# Exploring a nanobody against a DUF1488 family protein

Target, a DUF1488 family protein from Paraburkholderia domus: MDVVDFAAGVSSDGSAIAFRLSGRIGDAECAITREALEVHFWLPVGADASRMLRTFADGRNRIVAVAERKMRARPGQPVRLNSHDFGAKR

Starting nanobody, numbered sequentially: QVQLQESGGGLVQAGGSLRLSCAASGSISEIPPMGWYRQAPGKEREQVAGIASDGYTNYADSVKGRFTISRDNDTVYLQMNSLKPEDTAVYYCAARQLDRGDGGGWYEYWGQGTQVTVSS

Modelled complex:
């Protein structure tokens, strides 16, 4: 699965980045929340859309990996990645 | 209720190295994302490096290739090589703890800071 090159965009209220995954088992509509980018990818608080997209691009491989796991767990559903999707237990 | 204790700051000549440490303690049920910030006099605090719970790292462009963040359990390290006078600042450790509520928010905890001074 991979992000379609031009599909990532910041939502109108700035709360998330929407993107699409494309692959053998089909396409999935995905989003990652601003909070997940802040906590796990060091997006500065209050950052503008351009900085959000850069942070997303820098973390693309990790974001796609998490999204693919979530998509496989719930096939056919939109994938929403929040701050809890990137945590690790001791 | 996370406490952070920084160490390792000091005075060093340009081109030298320092290793900062930050030990996290308190009510920690998950491995927290942690990072380093710095603030020079008259400037805004800026992110230097971060390490996520799963090991993902991020660096400011100004320190890439010279600084390395790493983690051993609840202690995070910042290895600073090829130091420049521009790196002079108070360095702060920070940790992020997820709010367990349904909103997905988070809290941030800060250390007291440790001074790094790089002489020319």
């Amino acid at each position: 699965m991979d992000v379609v090159d031009f599909a990532a965009g910041v939502s109108s209220d700035g709360s998330a980045i929407a993107f699409r995954l494309s692959g053998r088992i089909g396409d999935a509509e995905c989003a990652i929340t601003r909070e997940a980018l802040e906590v796990h990818f060091w997006l500065p608080v209050g950052a503008d859309a351009s900085r959000m997209l850069r942070t997303f691009a820098d973390g693309r491989n990790r974001i796609v990996a998490v999204a693919e796991r979530k998509m496989r767990a719930r096939p056919g559903q939109p994938v929403r990645l929040n701050s809890h999707d990137f945590g690790a237990k001791r | 209720q996370v406490q952070l204790q920084e160490s390792g700051g000091g005075l060093v000549q340009a081109g030298g190295s320092l290793r900062l440490s930050c030990a996290a303690s308190g009510s920690i049920s998950e491995i927290p994302p942690m990072g380093w910030y710095r603030q020079a006099p008259g400037k805004e605090r800026e992110q230097v490096a971060g390490i996520a719970s799963d090991g993902y790292t991020n660096y400011a462009d100004s320190v890439k290739g010279r600084f390395t963040i790493s983690r051993d359990n609840d202690t995070v390290y910042l290895q600073m090589n090829s130091l420049k006078p521009e790196d002079t600042a108070v360095y702060y450790c920070a940790a992020r703890q997820l709010d367990r509520g349904d909103g997905g928010g988070w809290y941030e905890y800060w250390g007291q800071g440790t001074q790094v001074t790089v002489s020319s």

Every effect on binding described here, like every structure, is computed rather than measured.

## 1. Tyr56Phe

The starting nanobody is the parent, the best design so far. Its CDR2 residue Tyr56 rests on target Phe41 and Gly59. What does removing the hydroxyl do?

Prediction: The swap is predicted to be deleterious. No reliable pose emerges, so the hydroxyl's role is unclear.

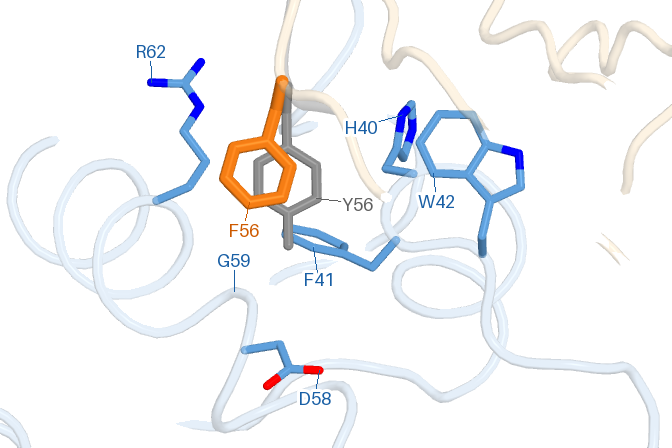
Tyr56Phe overlaid on the parent's pose, with the old side chain gray, the new one orange, and target residues, including Phe41 and Gly59, blue. Throughout, dashed lines are the polar contacts of just the one model drawn; the discussion ignores those that don't recur across predictions.

## 2. Ile31Val + Ile51Phe

Binder Ile31 (CDR1) shares a backbone hydrogen bond with target Ala88 and touches Lys89 and Arg90. Binder Ile51 (CDR2) grazes target Trp42. What if one shrinks and the other grows?

Prediction: Predicted binding is reduced. The pose is uncertain, and neither swap can be singled out.

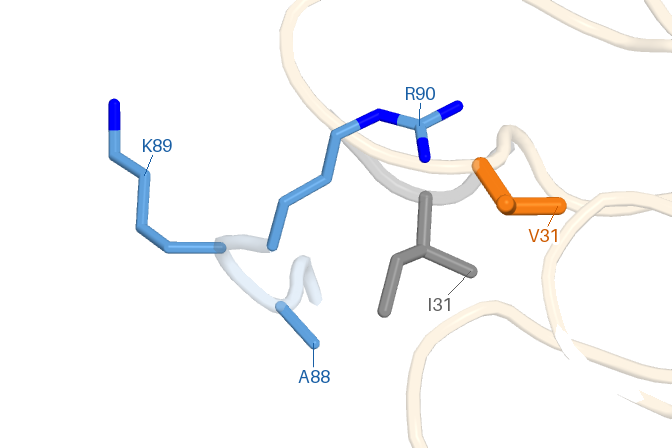
Ile31Val on the parent's pose, near target Ala88, Lys89 and Arg90.

## 3. Ile28Val + Asp54Asn + Leu98Phe

Binder Ile28 (CDR1) contacts target Arg90, Asp54 (CDR2) pairs with target Arg62, and Leu98 (CDR3) touches target Val39, Ser83 and His84. How does changing all three loops fare?

Prediction: The combination is predicted to be deleterious, with no dependable pose. Neutral asparagine cannot keep the salt bridge, which may contribute.

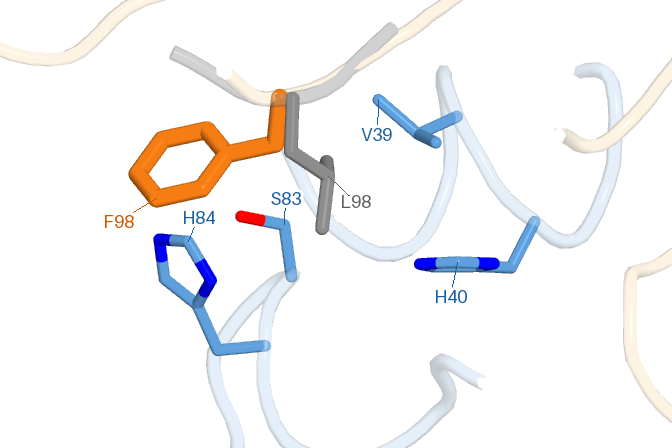
Leu98Phe on the parent's pose, near target Val39, Ser83 and His84.

## 4. Gly35His

Binder Gly35 (CDR1) only brushes target Trp42. What happens when it gains a side chain?

Prediction: Predicted binding is reduced. The placement is unresolved, but histidine may need more room than is available.

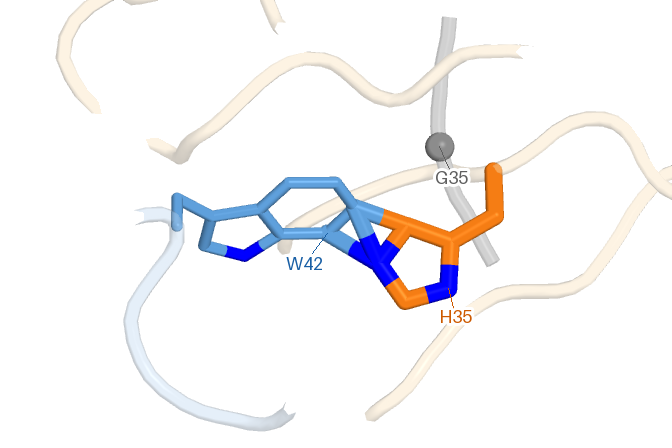
Gly35His beside target Trp42.

## 5. Ile28Asp + Ile31Glu + Leu98Gly

Both binder isoleucines lie against target Arg90, and Leu98 meets target Val39, Ser83 and His84. How do two acids and a glycine compare?

Prediction: Together they are predicted to be deleterious, despite the nearby positive charge. Without a trustworthy pose, the cause stays open.

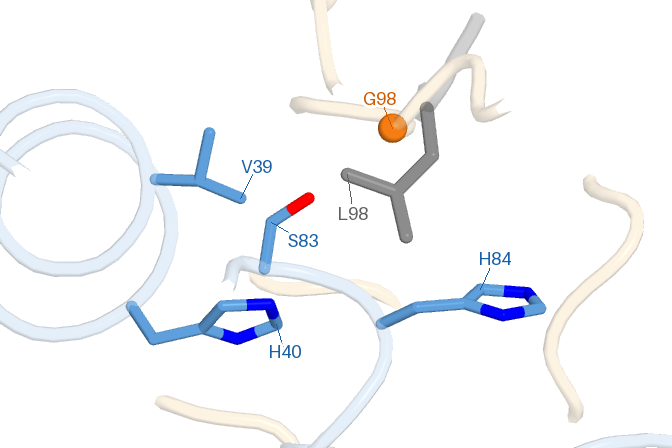
Leu98Gly near target Val39, Ser83 and His84.

## 6. Ile31Leu + Gly105Asp

Binder Ile31 contacts the target's last three residues, while Gly105 (CDR3) skims target Glu35. What follows from these swaps?

Prediction: Predicted binding is reduced, and the pose is doubtful. Repulsion between the new aspartate and target Glu35 is one possible factor.

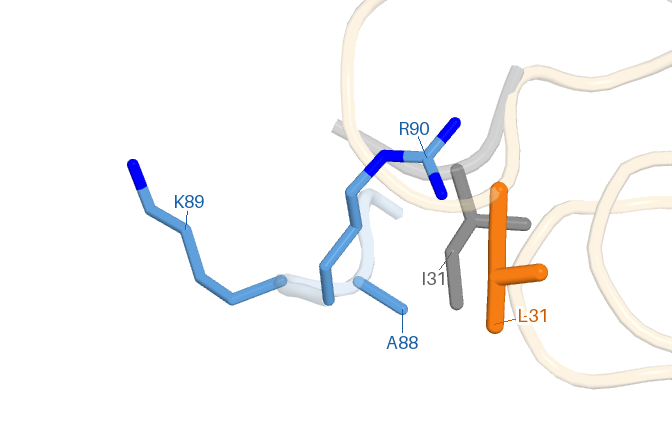
Ile31Leu on the parent's pose, near target Ala88, Lys89 and Arg90.

## 7. Leu98Ile + Tyr107Ser

In CDR3, Leu98 touches target Val39, Ser83 and His84, whereas Tyr107 has no lasting target contact. Does changing both matter?

Prediction: The pair is predicted to be deleterious. No clear pose shows why.

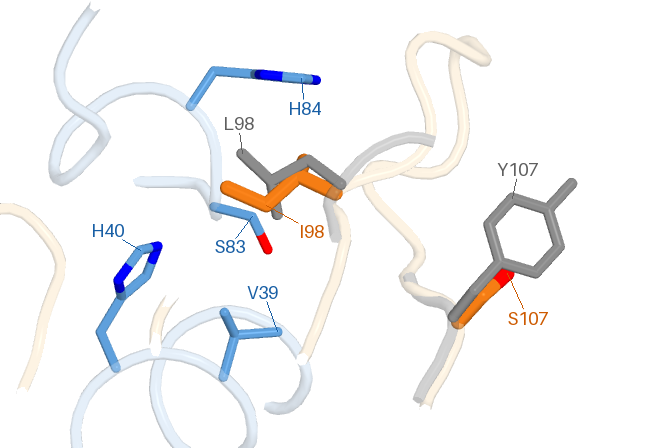
Leu98Ile + Tyr107Ser with target Val39, Ser83 and His84.

## 8. Glu30Trp + Arg96Phe

Binder Glu30 (CDR1) forms a salt bridge with target Lys89. Binder Arg96 (CDR3) hydrogen-bonds to the backbone of target Glu38 and touches Val39. What if both become aromatic?

Prediction: Predicted binding is reduced, with an uncertain pose. Losing either polar interaction could contribute.

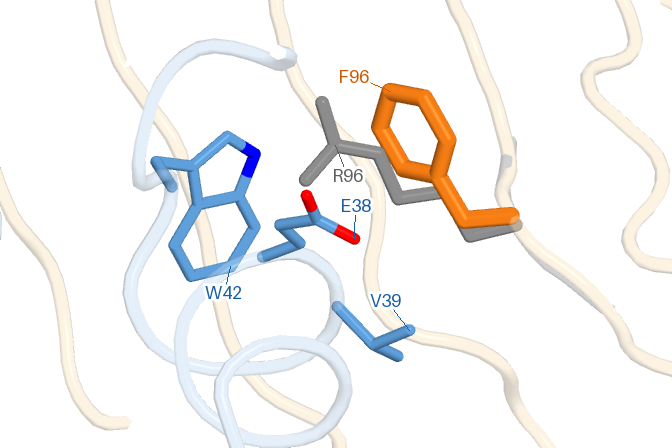
Arg96Phe on the parent's pose, near target Glu38, Val39 and Trp42.

## 9. Glu30Phe + Ile31Gln + Pro33Glu

In CDR1, Glu30 and Ile31 engage the target's tail, and Pro33 sits against target Val39 and Trp42. What does replacing all three do?

Prediction: This variant is predicted to be deleterious and cannot be placed reliably. A charge beside those nonpolar target residues may be one cost.

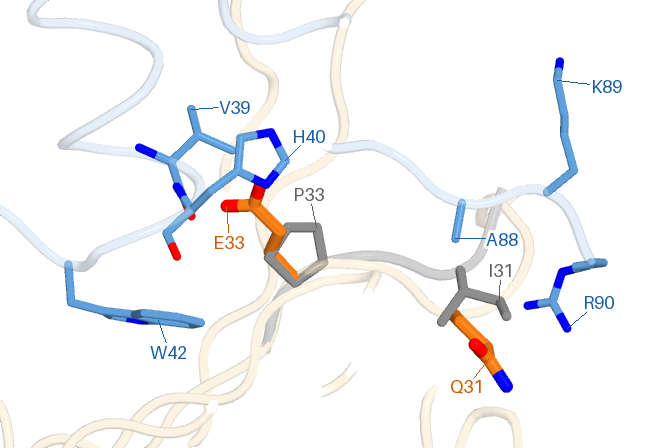
Ile31Gln + Pro33Glu on the parent's pose, with target Val39, Trp42 and Lys89.

## 10. Arg100Pro

Binder Arg100 (CDR3) makes no consistent target contact. Does proline here make a difference?

Prediction: Predicted binding is reduced, and the pose is unresolved. Contacts do not explain this, though proline might alter the loop's shape.

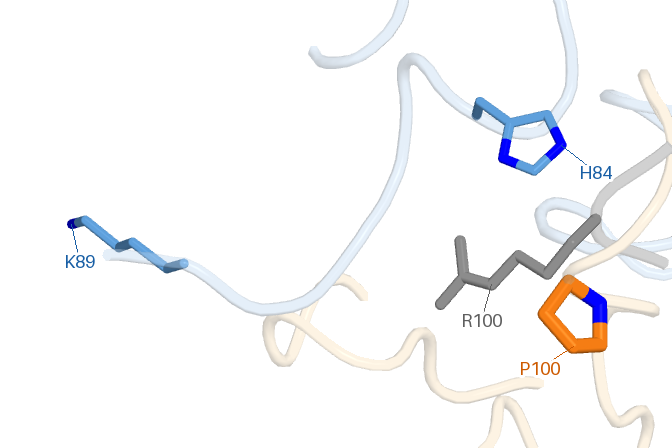
Arg100Pro with target His84 and Lys89.

## 11. Leu98Arg

Binder Leu98 lies against target Val39, Ser83 and His84. How does a long, charged side chain fare there?

Prediction: Arginine is predicted to be deleterious. No firm pose results, but its charge may sit poorly beside target Val39. The starting design remains the parent.

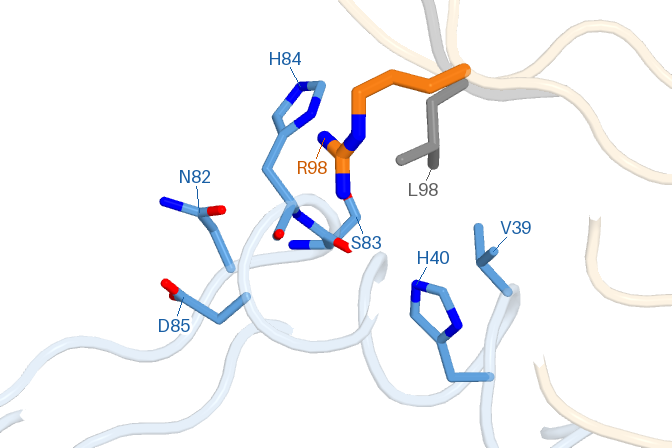
Leu98Arg on the parent's pose, near target Val39, Ser83 and His84.

## 12. Pro33Phe + Tyr56Trp

Binder Pro33 touches target Val39 and Trp42, and binder Tyr56 touches target Phe41 and Gly59. What do larger rings do?

Prediction: Predicted binding is greatly improved, and this variant becomes the parent. Phe33 lies against target His40 and Trp42, while Trp56 spans target Phe41, Asp58, Gly59 and Arg62.

Binder Pro32 now meets target Val39 and His40, and framework Tyr37 hydrogen-bonds to target Trp42. Binder Ile28, Ile31 and Asp74 lose contacts with target Arg90. The broader rings probably cover the target's helical surface more fully, although this variant cannot separate their contributions.

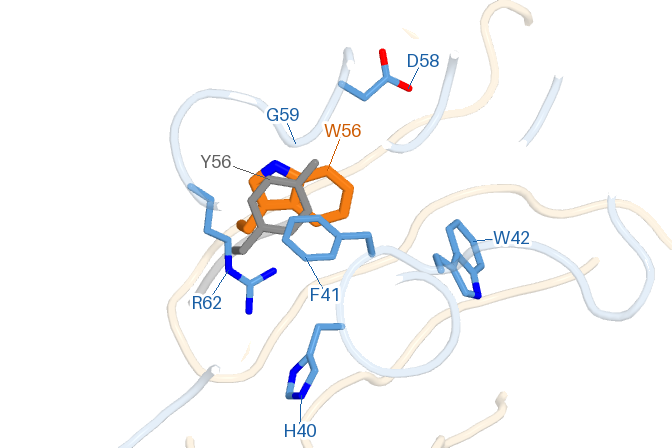
Tyr56Trp near target Phe41, Asp58, Gly59 and Arg62.

## 13. Asp54Glu

Binder Asp54 forms a salt bridge with target Arg62. What if the same charge extends one carbon farther?

Prediction: The swap is predicted to be strongly deleterious, with no reliable pose. The site probably depends on side-chain length as well as charge.

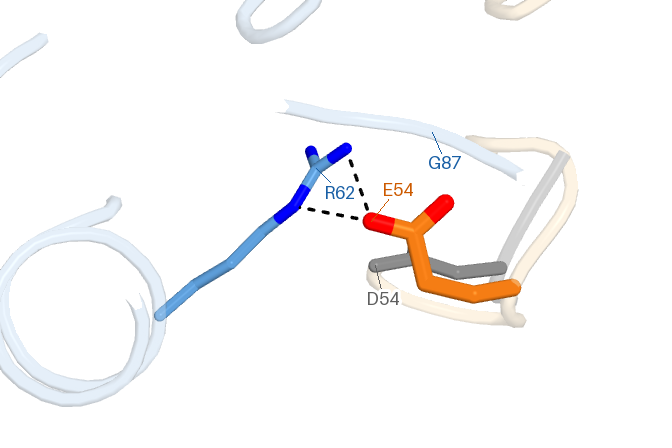
Asp54Glu with target Arg62 and Gly87.

## 14. Leu98Gly

In this parent, Leu98 touches target Ser83 and His84. What does removing its side chain alone do?

Prediction: Predicted binding is improved, and the swap is carried forward. Gly98 has no persistent target contact, but the backbone of binder Gly105 gains a hydrogen bond to target Glu35. Binder Arg96 leaves target Val39, and binder Gly104 loses its hydrogen bond to target Ser83. Added flexibility may let CDR3 settle differently.

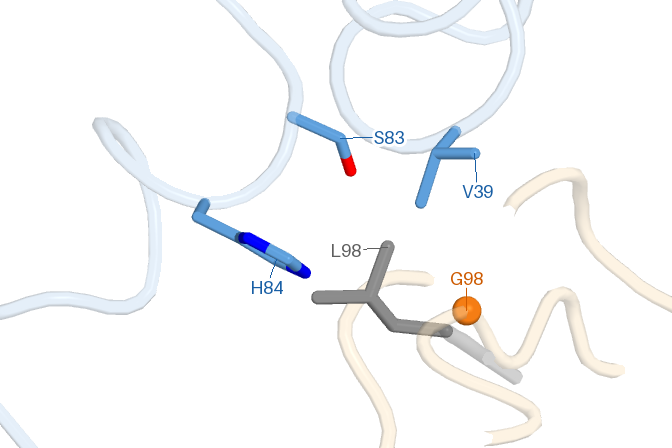
Leu98Gly with target Val39, Ser83 and His84.

## 15. Phe33Pro

Binder Phe33 rests on target His40 and Trp42. What if proline returns while binder Trp56 stays?

Prediction: Predicted binding is greatly reduced. Proline touches target Val39, His40 and Trp42, but the pose shifts. Contacts with target Ala88 and Arg90 return, while binder Pro32 loses its packing and Tyr37 its hydrogen bond. Phe33 therefore seems to support the whole arrangement around target Trp42.

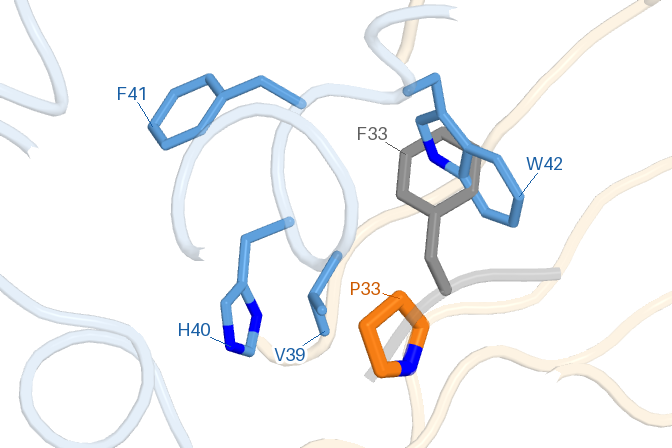
Phe33Pro near target Val39, His40 and Trp42.

## 16. Ile28Leu

Binder Ile28 no longer contacts the target consistently. Does its branching matter?

Prediction: The swap is predicted to be neutral, so the parent stays. Leucine also lacks a stable contact, which likely explains the indifference.

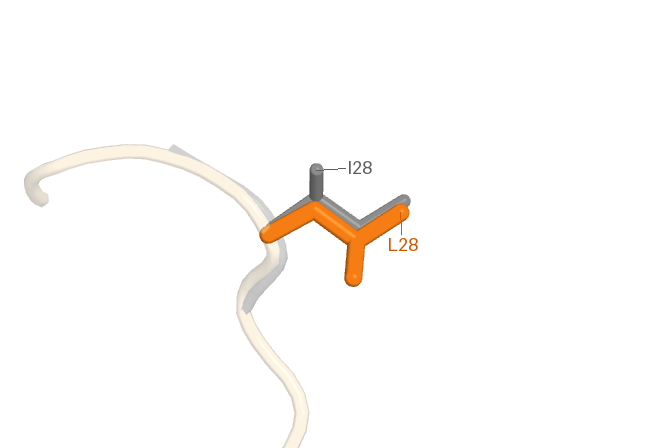
Ile28Leu, with no target residue close enough to draw.

## 17. Arg96Lys

Binder Arg96 hydrogen-bonds to the backbones of target Glu38 and Leu43 and leans on Trp42. How does another positive residue compare?

Prediction: Lysine is predicted to be strongly deleterious. It keeps the hydrogen bonds but loses the packing against target Trp42, suggesting that arginine's flat guanidinium group matters beyond its charge.

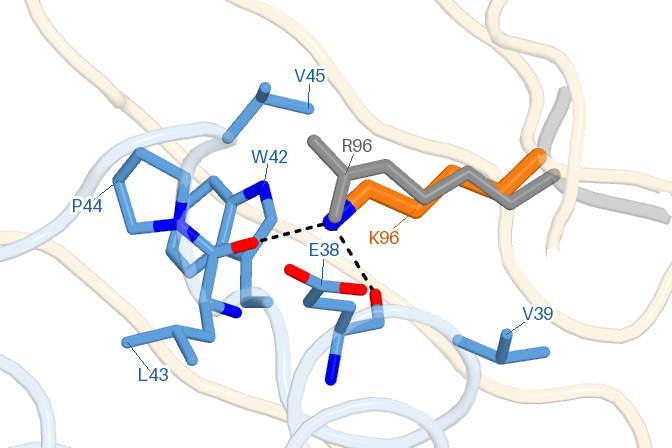
Arg96Lys near target Glu38, Trp42 and Leu43.

## 18. Gly98Leu + Arg100Pro + Tyr107Ser

None of these CDR3 residues steadily touches the target in the parent. What happens when they change together?

Prediction: The combination is predicted to be beneficial and becomes the parent. Leu98 meets target Val39 and Ser83, while binder Pro100 and Ser107 make no lasting contact. Binder Arg96 regains target Val39, and the hydrogen bond from binder Gly104 to target Ser83 returns as that from Gly105 to target Glu35 disappears.

The swaps may reshape the loop jointly, and none earns the credit alone. Arg100Pro by itself reduces predicted binding in the starting design, so context appears important.

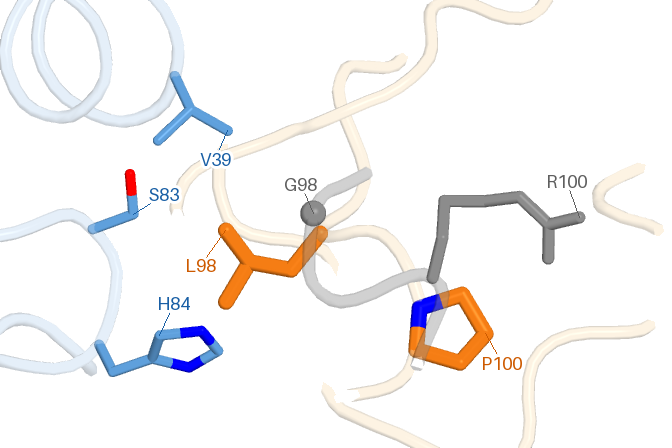
Gly98Leu + Arg100Pro with target Val39, Ser83 and His84.

## What the predictions favor

Variant 18 is the best overall, with predicted binding greatly improved over the start. It carries Pro33Phe + Tyr56Trp + Arg100Pro + Tyr107Ser.

Final nanobody: QVQLQESGGGLVQAGGSLRLSCAASGSISEIPFMGWYRQAPGKEREQVAGIASDGWTNYADSVKGRFTISRDNDTVYLQMNSLKPEDTAVYYCAARQLDPGDGGGWSEYWGQGTQVTVSS

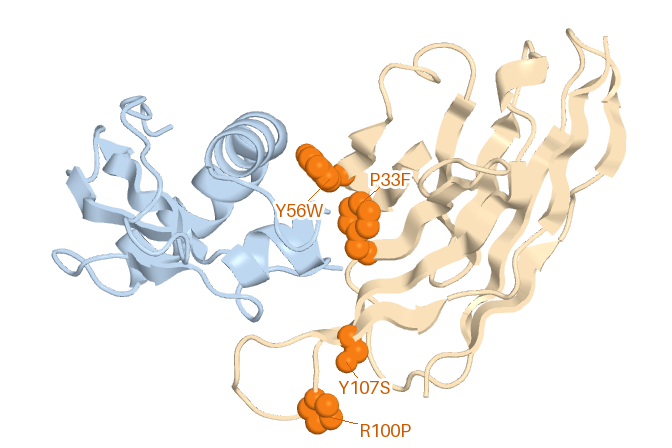
The final complex, with the target pale blue, the binder pale orange, and side chains that differ from the start as orange spheres.

The predictions favor a binder that surrounds target Trp42 and its neighboring helix, even at the cost of contacts with target Arg90. That means phenylalanine at binder position 33 and arginine at 96, with binder Tyr37, Gln47 and Asn58 also meeting that tryptophan. Nearby, binder Trp106 covers target Glu38, Val39 and Val45.

In CDR2, they favor a short acid at 54 facing target Arg62. Tryptophan at 56 spreads across target Phe41, Asp58 and Gly59, though its own benefit is never isolated. In CDR3, position 98 accepts leucine or glycine depending on context.

The clearest swaps to avoid are Phe33Pro and the seemingly conservative Asp54Glu and Arg96Lys. Gly35His, Tyr56Phe and Leu98Arg are also disfavored, at least in the starting design.